# Fitting a nanobody to a Paenibacillus permease

An asparagine sits among the leucines and aromatic rings of a mostly helical site, offering hydrogen bonds in greasy surroundings. It belongs to our target, a permease from Paenibacillus, or possibly one domain of it.

Target sequence: MKKIMKKLSFWLPLLSSFVCLYNLSGADDKNLLLFLTSPLLLWLNPQLTDLHYSMNSERAFQFILYGIHFFFWLITGFIIDWMFARYKSKNKI

Starting nanobody: EVQLVESGGGLVQPGGSLTLSCAASGFLFFLYNMAWYRQAPGKKRELVAGVFVLGGTNYMDSVKGRFTISRDNAKNSVYLQMNSLRAEDTAVYYCAAQPLAYPDPAYWGQGTLVTVSS

Every structure and outcome here comes from computation, with nothing measured at the bench. Numbering runs sequentially along each chain, without an antibody scheme.

At the start, the binder's N33 and A101 backbone hydrogen-bond to that asparagine, target N45. Each variant is built from the best design so far, the incumbent, and its changes carry forward only if it takes that place.

## Y32D

Problem: How would you tag the Y32D variant: better, worse or tie?

Solution: Worse, by prediction. In CDR1, the binder's Y32 rests against target K30, and the aspartate version cannot be placed reliably. An acid might seem a natural partner for lysine, but lysine also has a hydrocarbon stem, which may suit a ring better.

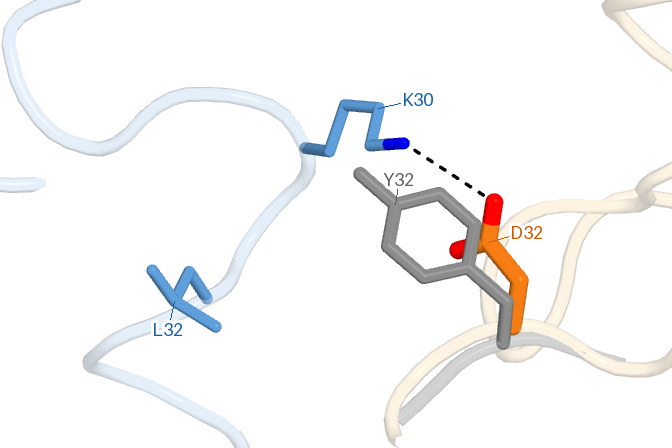
Y32D near target K30 and L32, with the old side chain gray, the new one orange and target residues blue. Throughout, dashed lines are the polar contacts of just the one model drawn; the text follows the consensus of the predictions, so the two can differ.

## Y102S

Problem: With Y102S, would the binder hold the target more firmly?

Solution: No, about as firmly, the model says. The CDR3 tyrosine lies against target H52, while serine only grazes target T49 and H52. The ring apparently adds little. The incumbent stays.

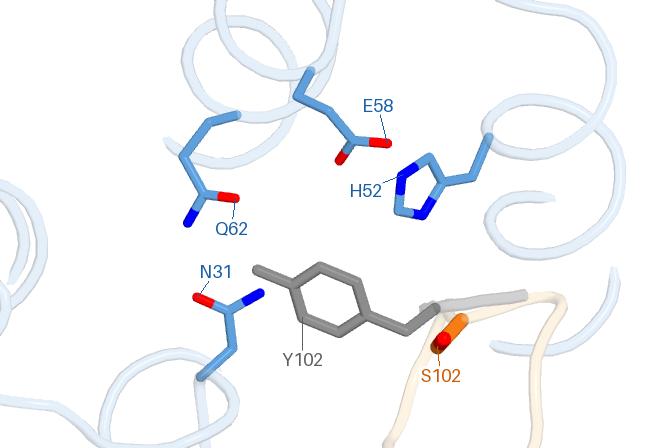
Y102S beside target N31, H52, E58 and Q62.

## L100R+Y107R

Problem: If L100R+Y107R were the only difference from the incumbent, would binding remain the same?

Solution: No, it is predicted to decrease. In CDR3, L100 sits against target F35 and N45, and Y107 brushes target K30. Neither arginine finds a dependable position. Charge beside a phenylalanine or repulsion from a lysine could be responsible, and we cannot separate the two.

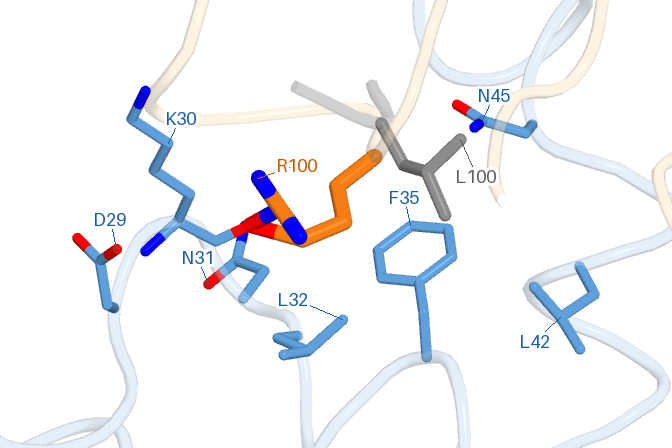
L100R among target residues including K30, F35, L42 and N45.

## L100I

Problem: Following L100I, how does the binder compare with the incumbent?

Solution: It binds worse in the model. Leucine's fit against target F35 and N45 gives way to an uncertain arrangement. Isoleucine is similarly greasy but branches nearer the backbone, so shape probably matters here.

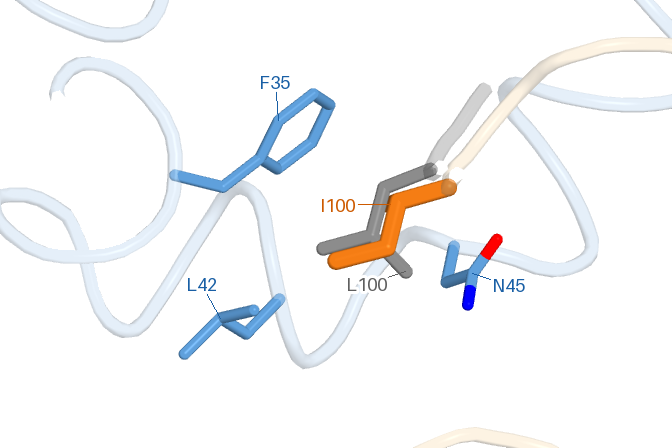
L100I with target F35, L42 and N45.

## A101L

Problem: Would A101L disrupt binding, enhance it or leave it alone?

Solution: Predicted binding is disrupted. The CDR3 alanine nestles against target F35, L48 and F61 while its backbone hydrogen-bonds to target N45 and H52. Leucine yields no trustworthy placement. Its bulk may keep the backbone from approaching those partners.

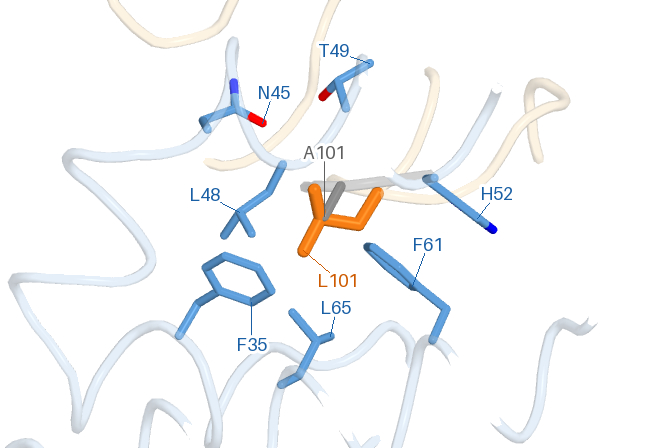
A101L amid target residues including F35, N45, L48, H52 and F61.

## Y32G+P99G

Problem: Does Y32G+P99G make this a better binder?

Solution: No, a worse one, as computed. Y32 in CDR1 and P99 in CDR3 both lean on target K30, and the model is unsure where the glycines sit. Lost surface and looser loops are plausible causes, though neither change is isolated.

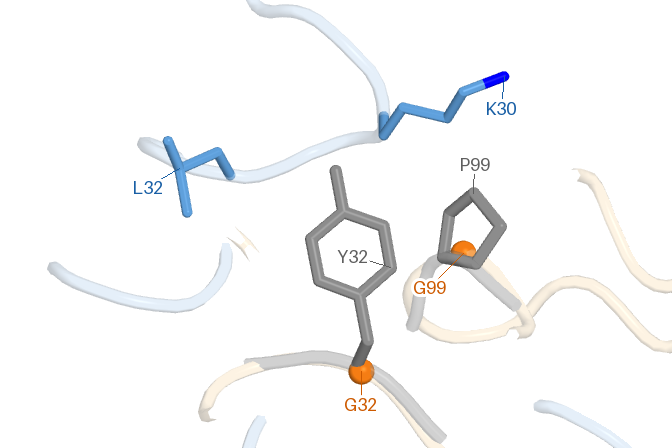
Y32G+P99G near target K30 and L32.

## L100V+A101Q

Problem: Which tag fits L100V+A101Q: better, worse or tie?

Solution: The prediction is worse. Both original CDR3 residues meet target F35 and N45, and neither replacement settles convincingly. Valine branches early like isoleucine, and glutamine outgrows alanine as leucine does, so either earlier difficulty may be recurring.

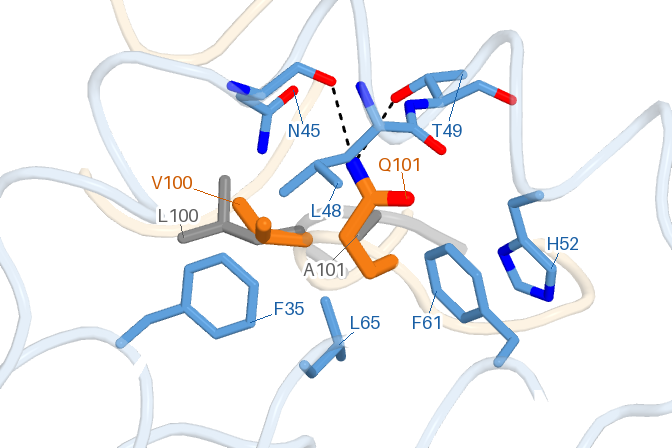
L100V+A101Q with target residues including F35, N45, L48 and H52.

## N58R

Problem: Given N58R, would the binder grip the target more firmly?

Solution: Yes, more firmly, by prediction. In CDR2, N58 has no lasting contact, whereas arginine forms a salt bridge with target D50. Its length and positive charge seem to recruit a new partner. This variant becomes the incumbent.

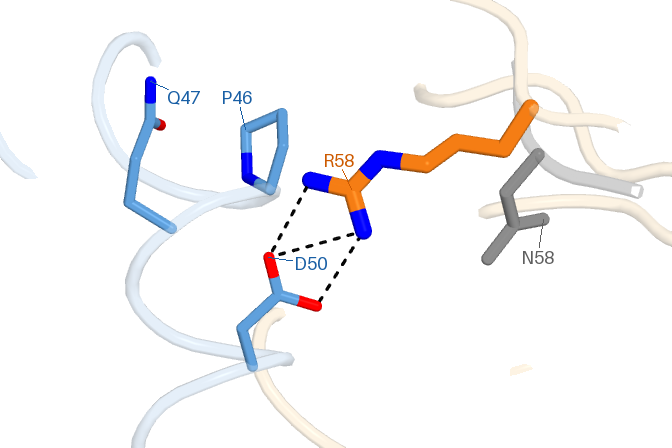
N58R beside target P46, Q47 and D50.

## R58S+L100M

Problem: If only R58S+L100M set a variant apart from the incumbent, would binding stay the same?

Solution: No, computed binding decreases. Serine gives up the bridge to target D50, while methionine keeps target F35 and N45 and adds L42. Binder L54 shifts from target W43 to L42, the A101 backbone gains a hydrogen bond to target T49, and Y102 meets target K30. The lost bridge may outweigh these gains, but methionine's own effect is hidden.

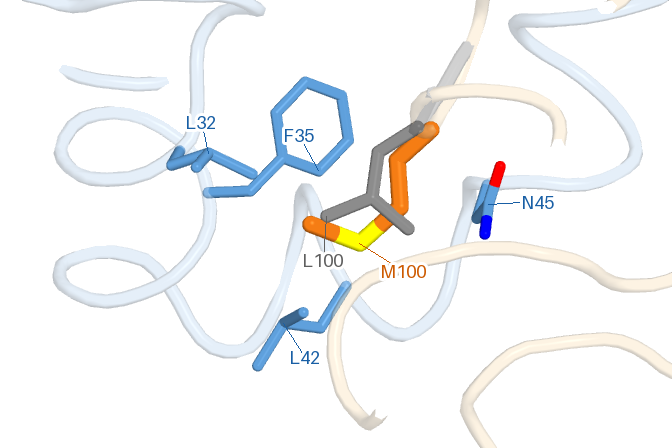
L100M with target L32, F35, L42 and N45.

## F52Y

Problem: After F52Y, how does binding compare with the incumbent's?

Solution: It is predicted to be worse. Either ring at this CDR2 position lies on target P46. Binder Y102 gains a hydrogen bond to target N31, but R58 loses its bridge to target D50. The added hydroxyl may unsettle that neighboring pair.

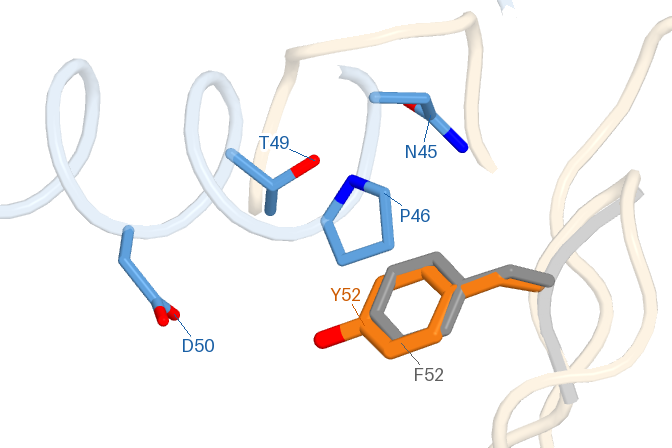
F52Y near target N45, P46, T49 and D50.

## A106D

Problem: Would A106D disrupt binding, enhance it or leave it alone?

Solution: Modelled binding looks undisturbed. The CDR3 alanine hardly reaches target K30, and aspartate makes a salt bridge with it. Perhaps the cost of taking both charges out of water cancels their attraction. The change is not kept.

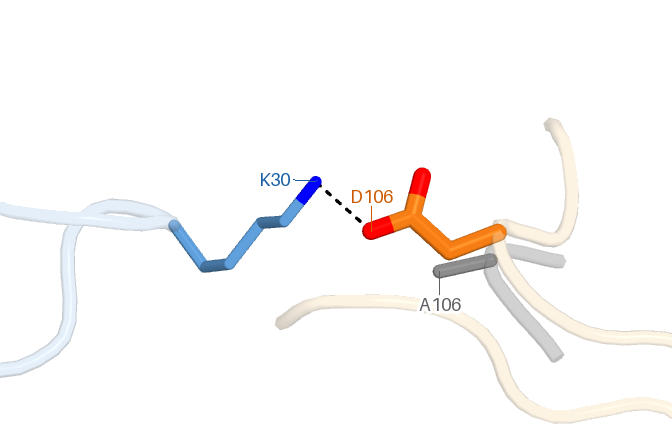
A106D beside target K30.

## R58K

Problem: Does R58K make the nanobody a better binder?

Solution: No, a worse one in the model. Arginine bridges to target D50, but lysine holds no steady contact. Positive charge alone appears insufficient, and arginine's longer reach and forked tip probably matter.

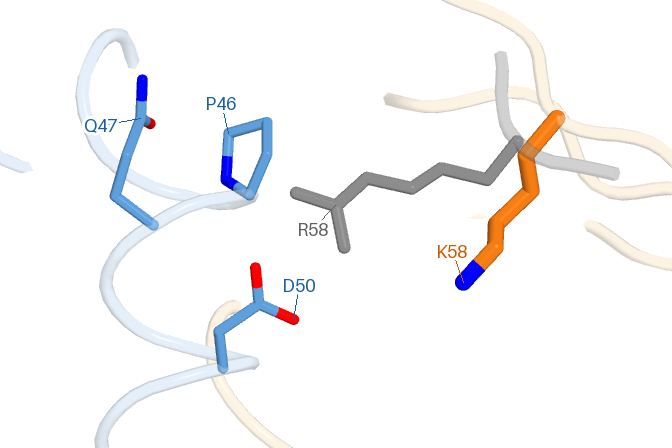
R58K with target P46, Q47 and D50.

## F52D+A101G

Problem: Better, worse or tie: where does F52D+A101G belong?

Solution: Far worse, by prediction. Binder F52 covers target P46, and A101 fits against target F35, L48 and F61. Neither replacement can be located with confidence. Trading a ring for a charge against proline looks costly, although glycine may contribute too.

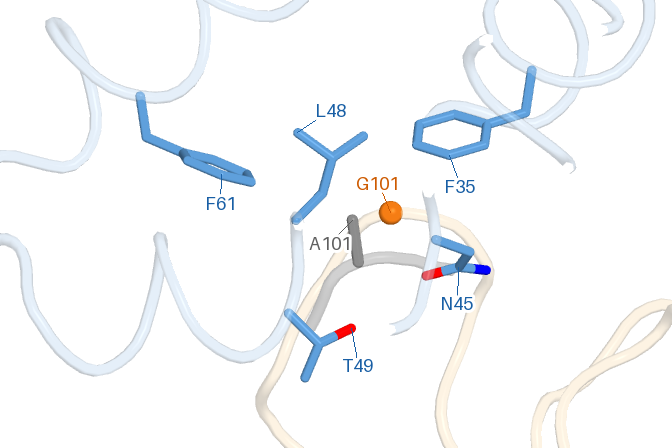
A101G among target F35, N45, L48, T49 and F61.

## L31G+D104E

Problem: With L31G+D104E, would the binder hold on more firmly?

Solution: Yes, the model expects a firmer hold. In CDR1, L31 presses on target L32 and L36. Glycine merely skims the former, and binder F30 takes up the latter. Binder L54 moves from target W43 to L42, and Y102 stops resting on target H52. Neither acid at CDR3 position 104 makes a steady contact. CDR1 may settle more comfortably, but the contacts do not clearly explain the gain. Both changes enter the incumbent.

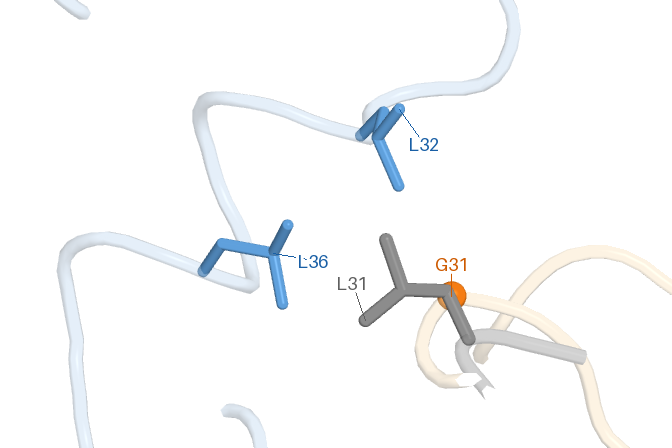
L31G beside target L32 and L36.

## L100M+A101G

Problem: Were L100M+A101G the only difference from the incumbent, would binding remain the same?

Solution: No, it is predicted to increase. Methionine retains target F35 and N45 and adds L36 and L42. Glycine surrenders alanine's packing, but its backbone hydrogen-bonds to target T49 as well as N45 and H52. Binder Y102 again rests on target H52.

A flexible, greasy chain next to a tiny residue may let CDR3 seat more closely. Each change also appears in an earlier losing pair, and neither earns the credit alone. Both carry forward.

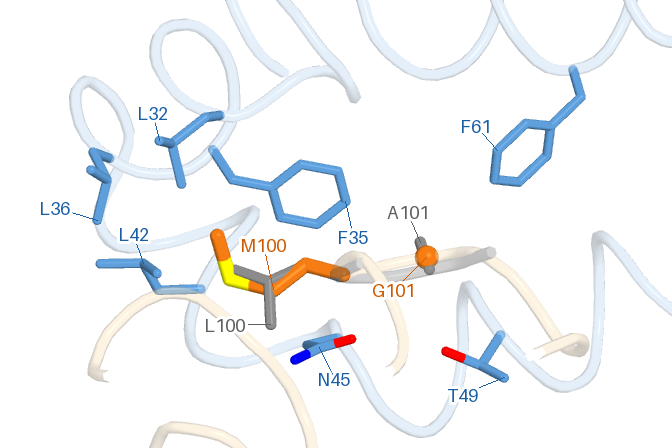
L100M+A101G with target residues including F35, L36, L42, N45 and T49.

## Y102S

Problem: Following Y102S in this new setting, how does the binder compare with the incumbent?

Solution: It binds comparably, as computed. Tyrosine now hydrogen-bonds to target N31 besides lying against H52, while serine just brushes target T49 and H52. Even with that bond, the ring seems dispensable. The incumbent stands.

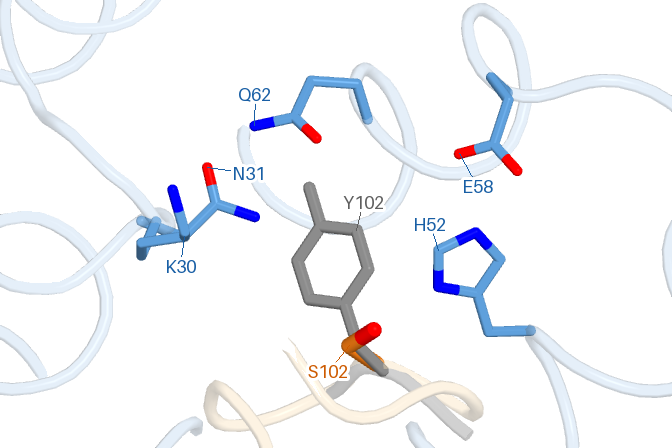
Y102S near target K30, N31, H52, E58 and Q62.

## L28I+G101Y

Problem: Would L28I+G101Y disrupt binding, enhance it or leave it alone?

Solution: Predicted binding is severely disrupted. In CDR1, isoleucine keeps little of L28's contact with target L32. Tyrosine reaches target F35, L41, L48, F61 and L65 and hydrogen-bonds to the L41 backbone. However, glycine's backbone bonds to target N45, T49 and H52 vanish, and binder M100 loses target L36. As with A101L, bulk probably displaces the loop, though L28I may share the blame.

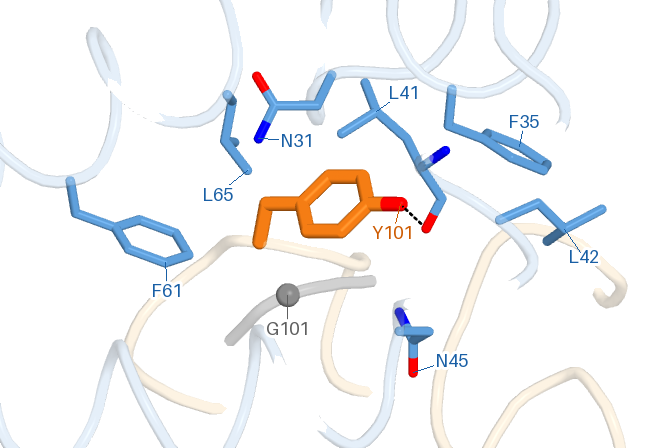
G101Y amid target residues including F35, L41, N45, F61 and L65.

## Y102S+A106D

Problem: Does Y102S+A106D make a better binder?

Solution: No, the prediction is about the same. Serine forfeits tyrosine's bond to target N31 and most of its contact with H52. Aspartate lies against target K30, as alanine now does, and adds a salt bridge. Each change ties alone, so we need not suppose that a gain cancels a loss. Neither is kept.

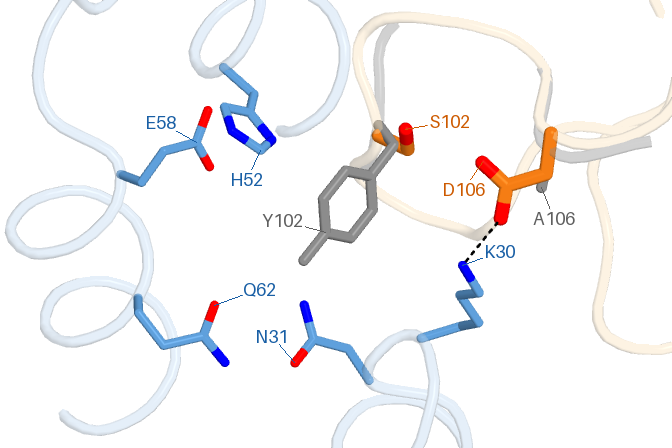
Y102S+A106D with target K30, N31, H52, E58 and Q62.

## Y32F+G56V

Problem: How would you tag Y32F+G56V: better, worse or tie?

Solution: A predicted tie. Binder Y32 by now only grazes target D29 and K30, whereas phenylalanine settles against target K30 and L32. In CDR2, valine meets target P46 where glycine has no steady partner, and binder F52 gains target N45 and T49. The contacts do not explain why this extra packing brings no benefit. The incumbent remains.

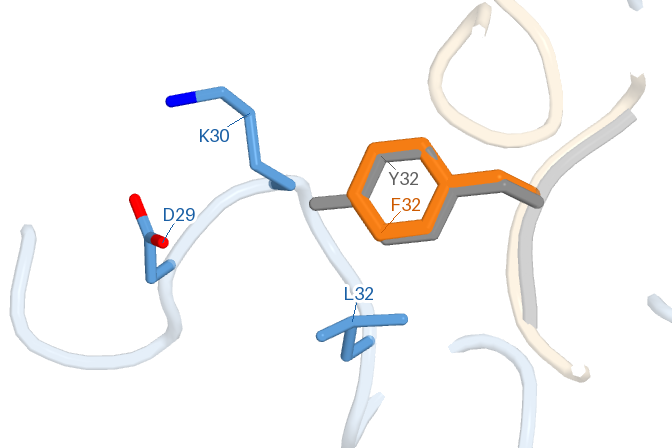
Y32F beside target D29, K30 and L32.

## What this target wants

The best design carries L31G+N58R+L100M+A101G+D104E. It is predicted to bind far better than the starting nanobody, with moderate confidence in its modelled interface.

Final sequence: EVQLVESGGGLVQPGGSLTLSCAASGFLFFGYNMAWYRQAPGKKRELVAGVFVLGGTRYMDSVKGRFTISRDNAKNSVYLQMNSLRAEDTAVYYCAAQPMGYPEPAYWGQGTLVTVSS

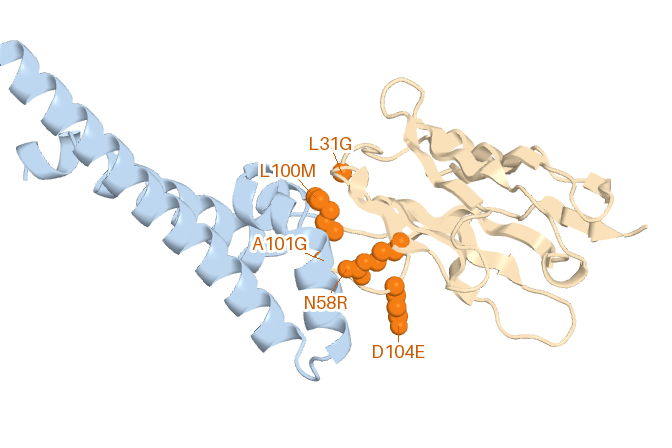
The whole final complex, with the target pale blue, the binder pale orange and side chains that differ from the start as orange spheres.

The predictions favor a CDR3 that fits closely around target N45, supported by a hydrogen bond from binder N33. Binder position 101 suits a tiny residue, alanine or glycine, whose backbone can reach the target's polar groups. Position 100 suits a hydrophobic chain without early branching against target F35, and methionine followed by glycine is the best pairing tried.

In CDR2, they favor phenylalanine at 52 on target P46 and arginine at 58 facing target D50. Near target K30 they favor keeping an aromatic ring at binder position 32, while binder L28 and F30 cover target L32 and L36. Binder positions 102 and 106 tolerate the changes tried.

The predictions argue against bulk at binder position 101, early branching at 100, tyrosine at 52, lysine at 58 and aspartate at 32. Charge at 52 or 100 also looks unfavorable, though that evidence comes only from paired changes.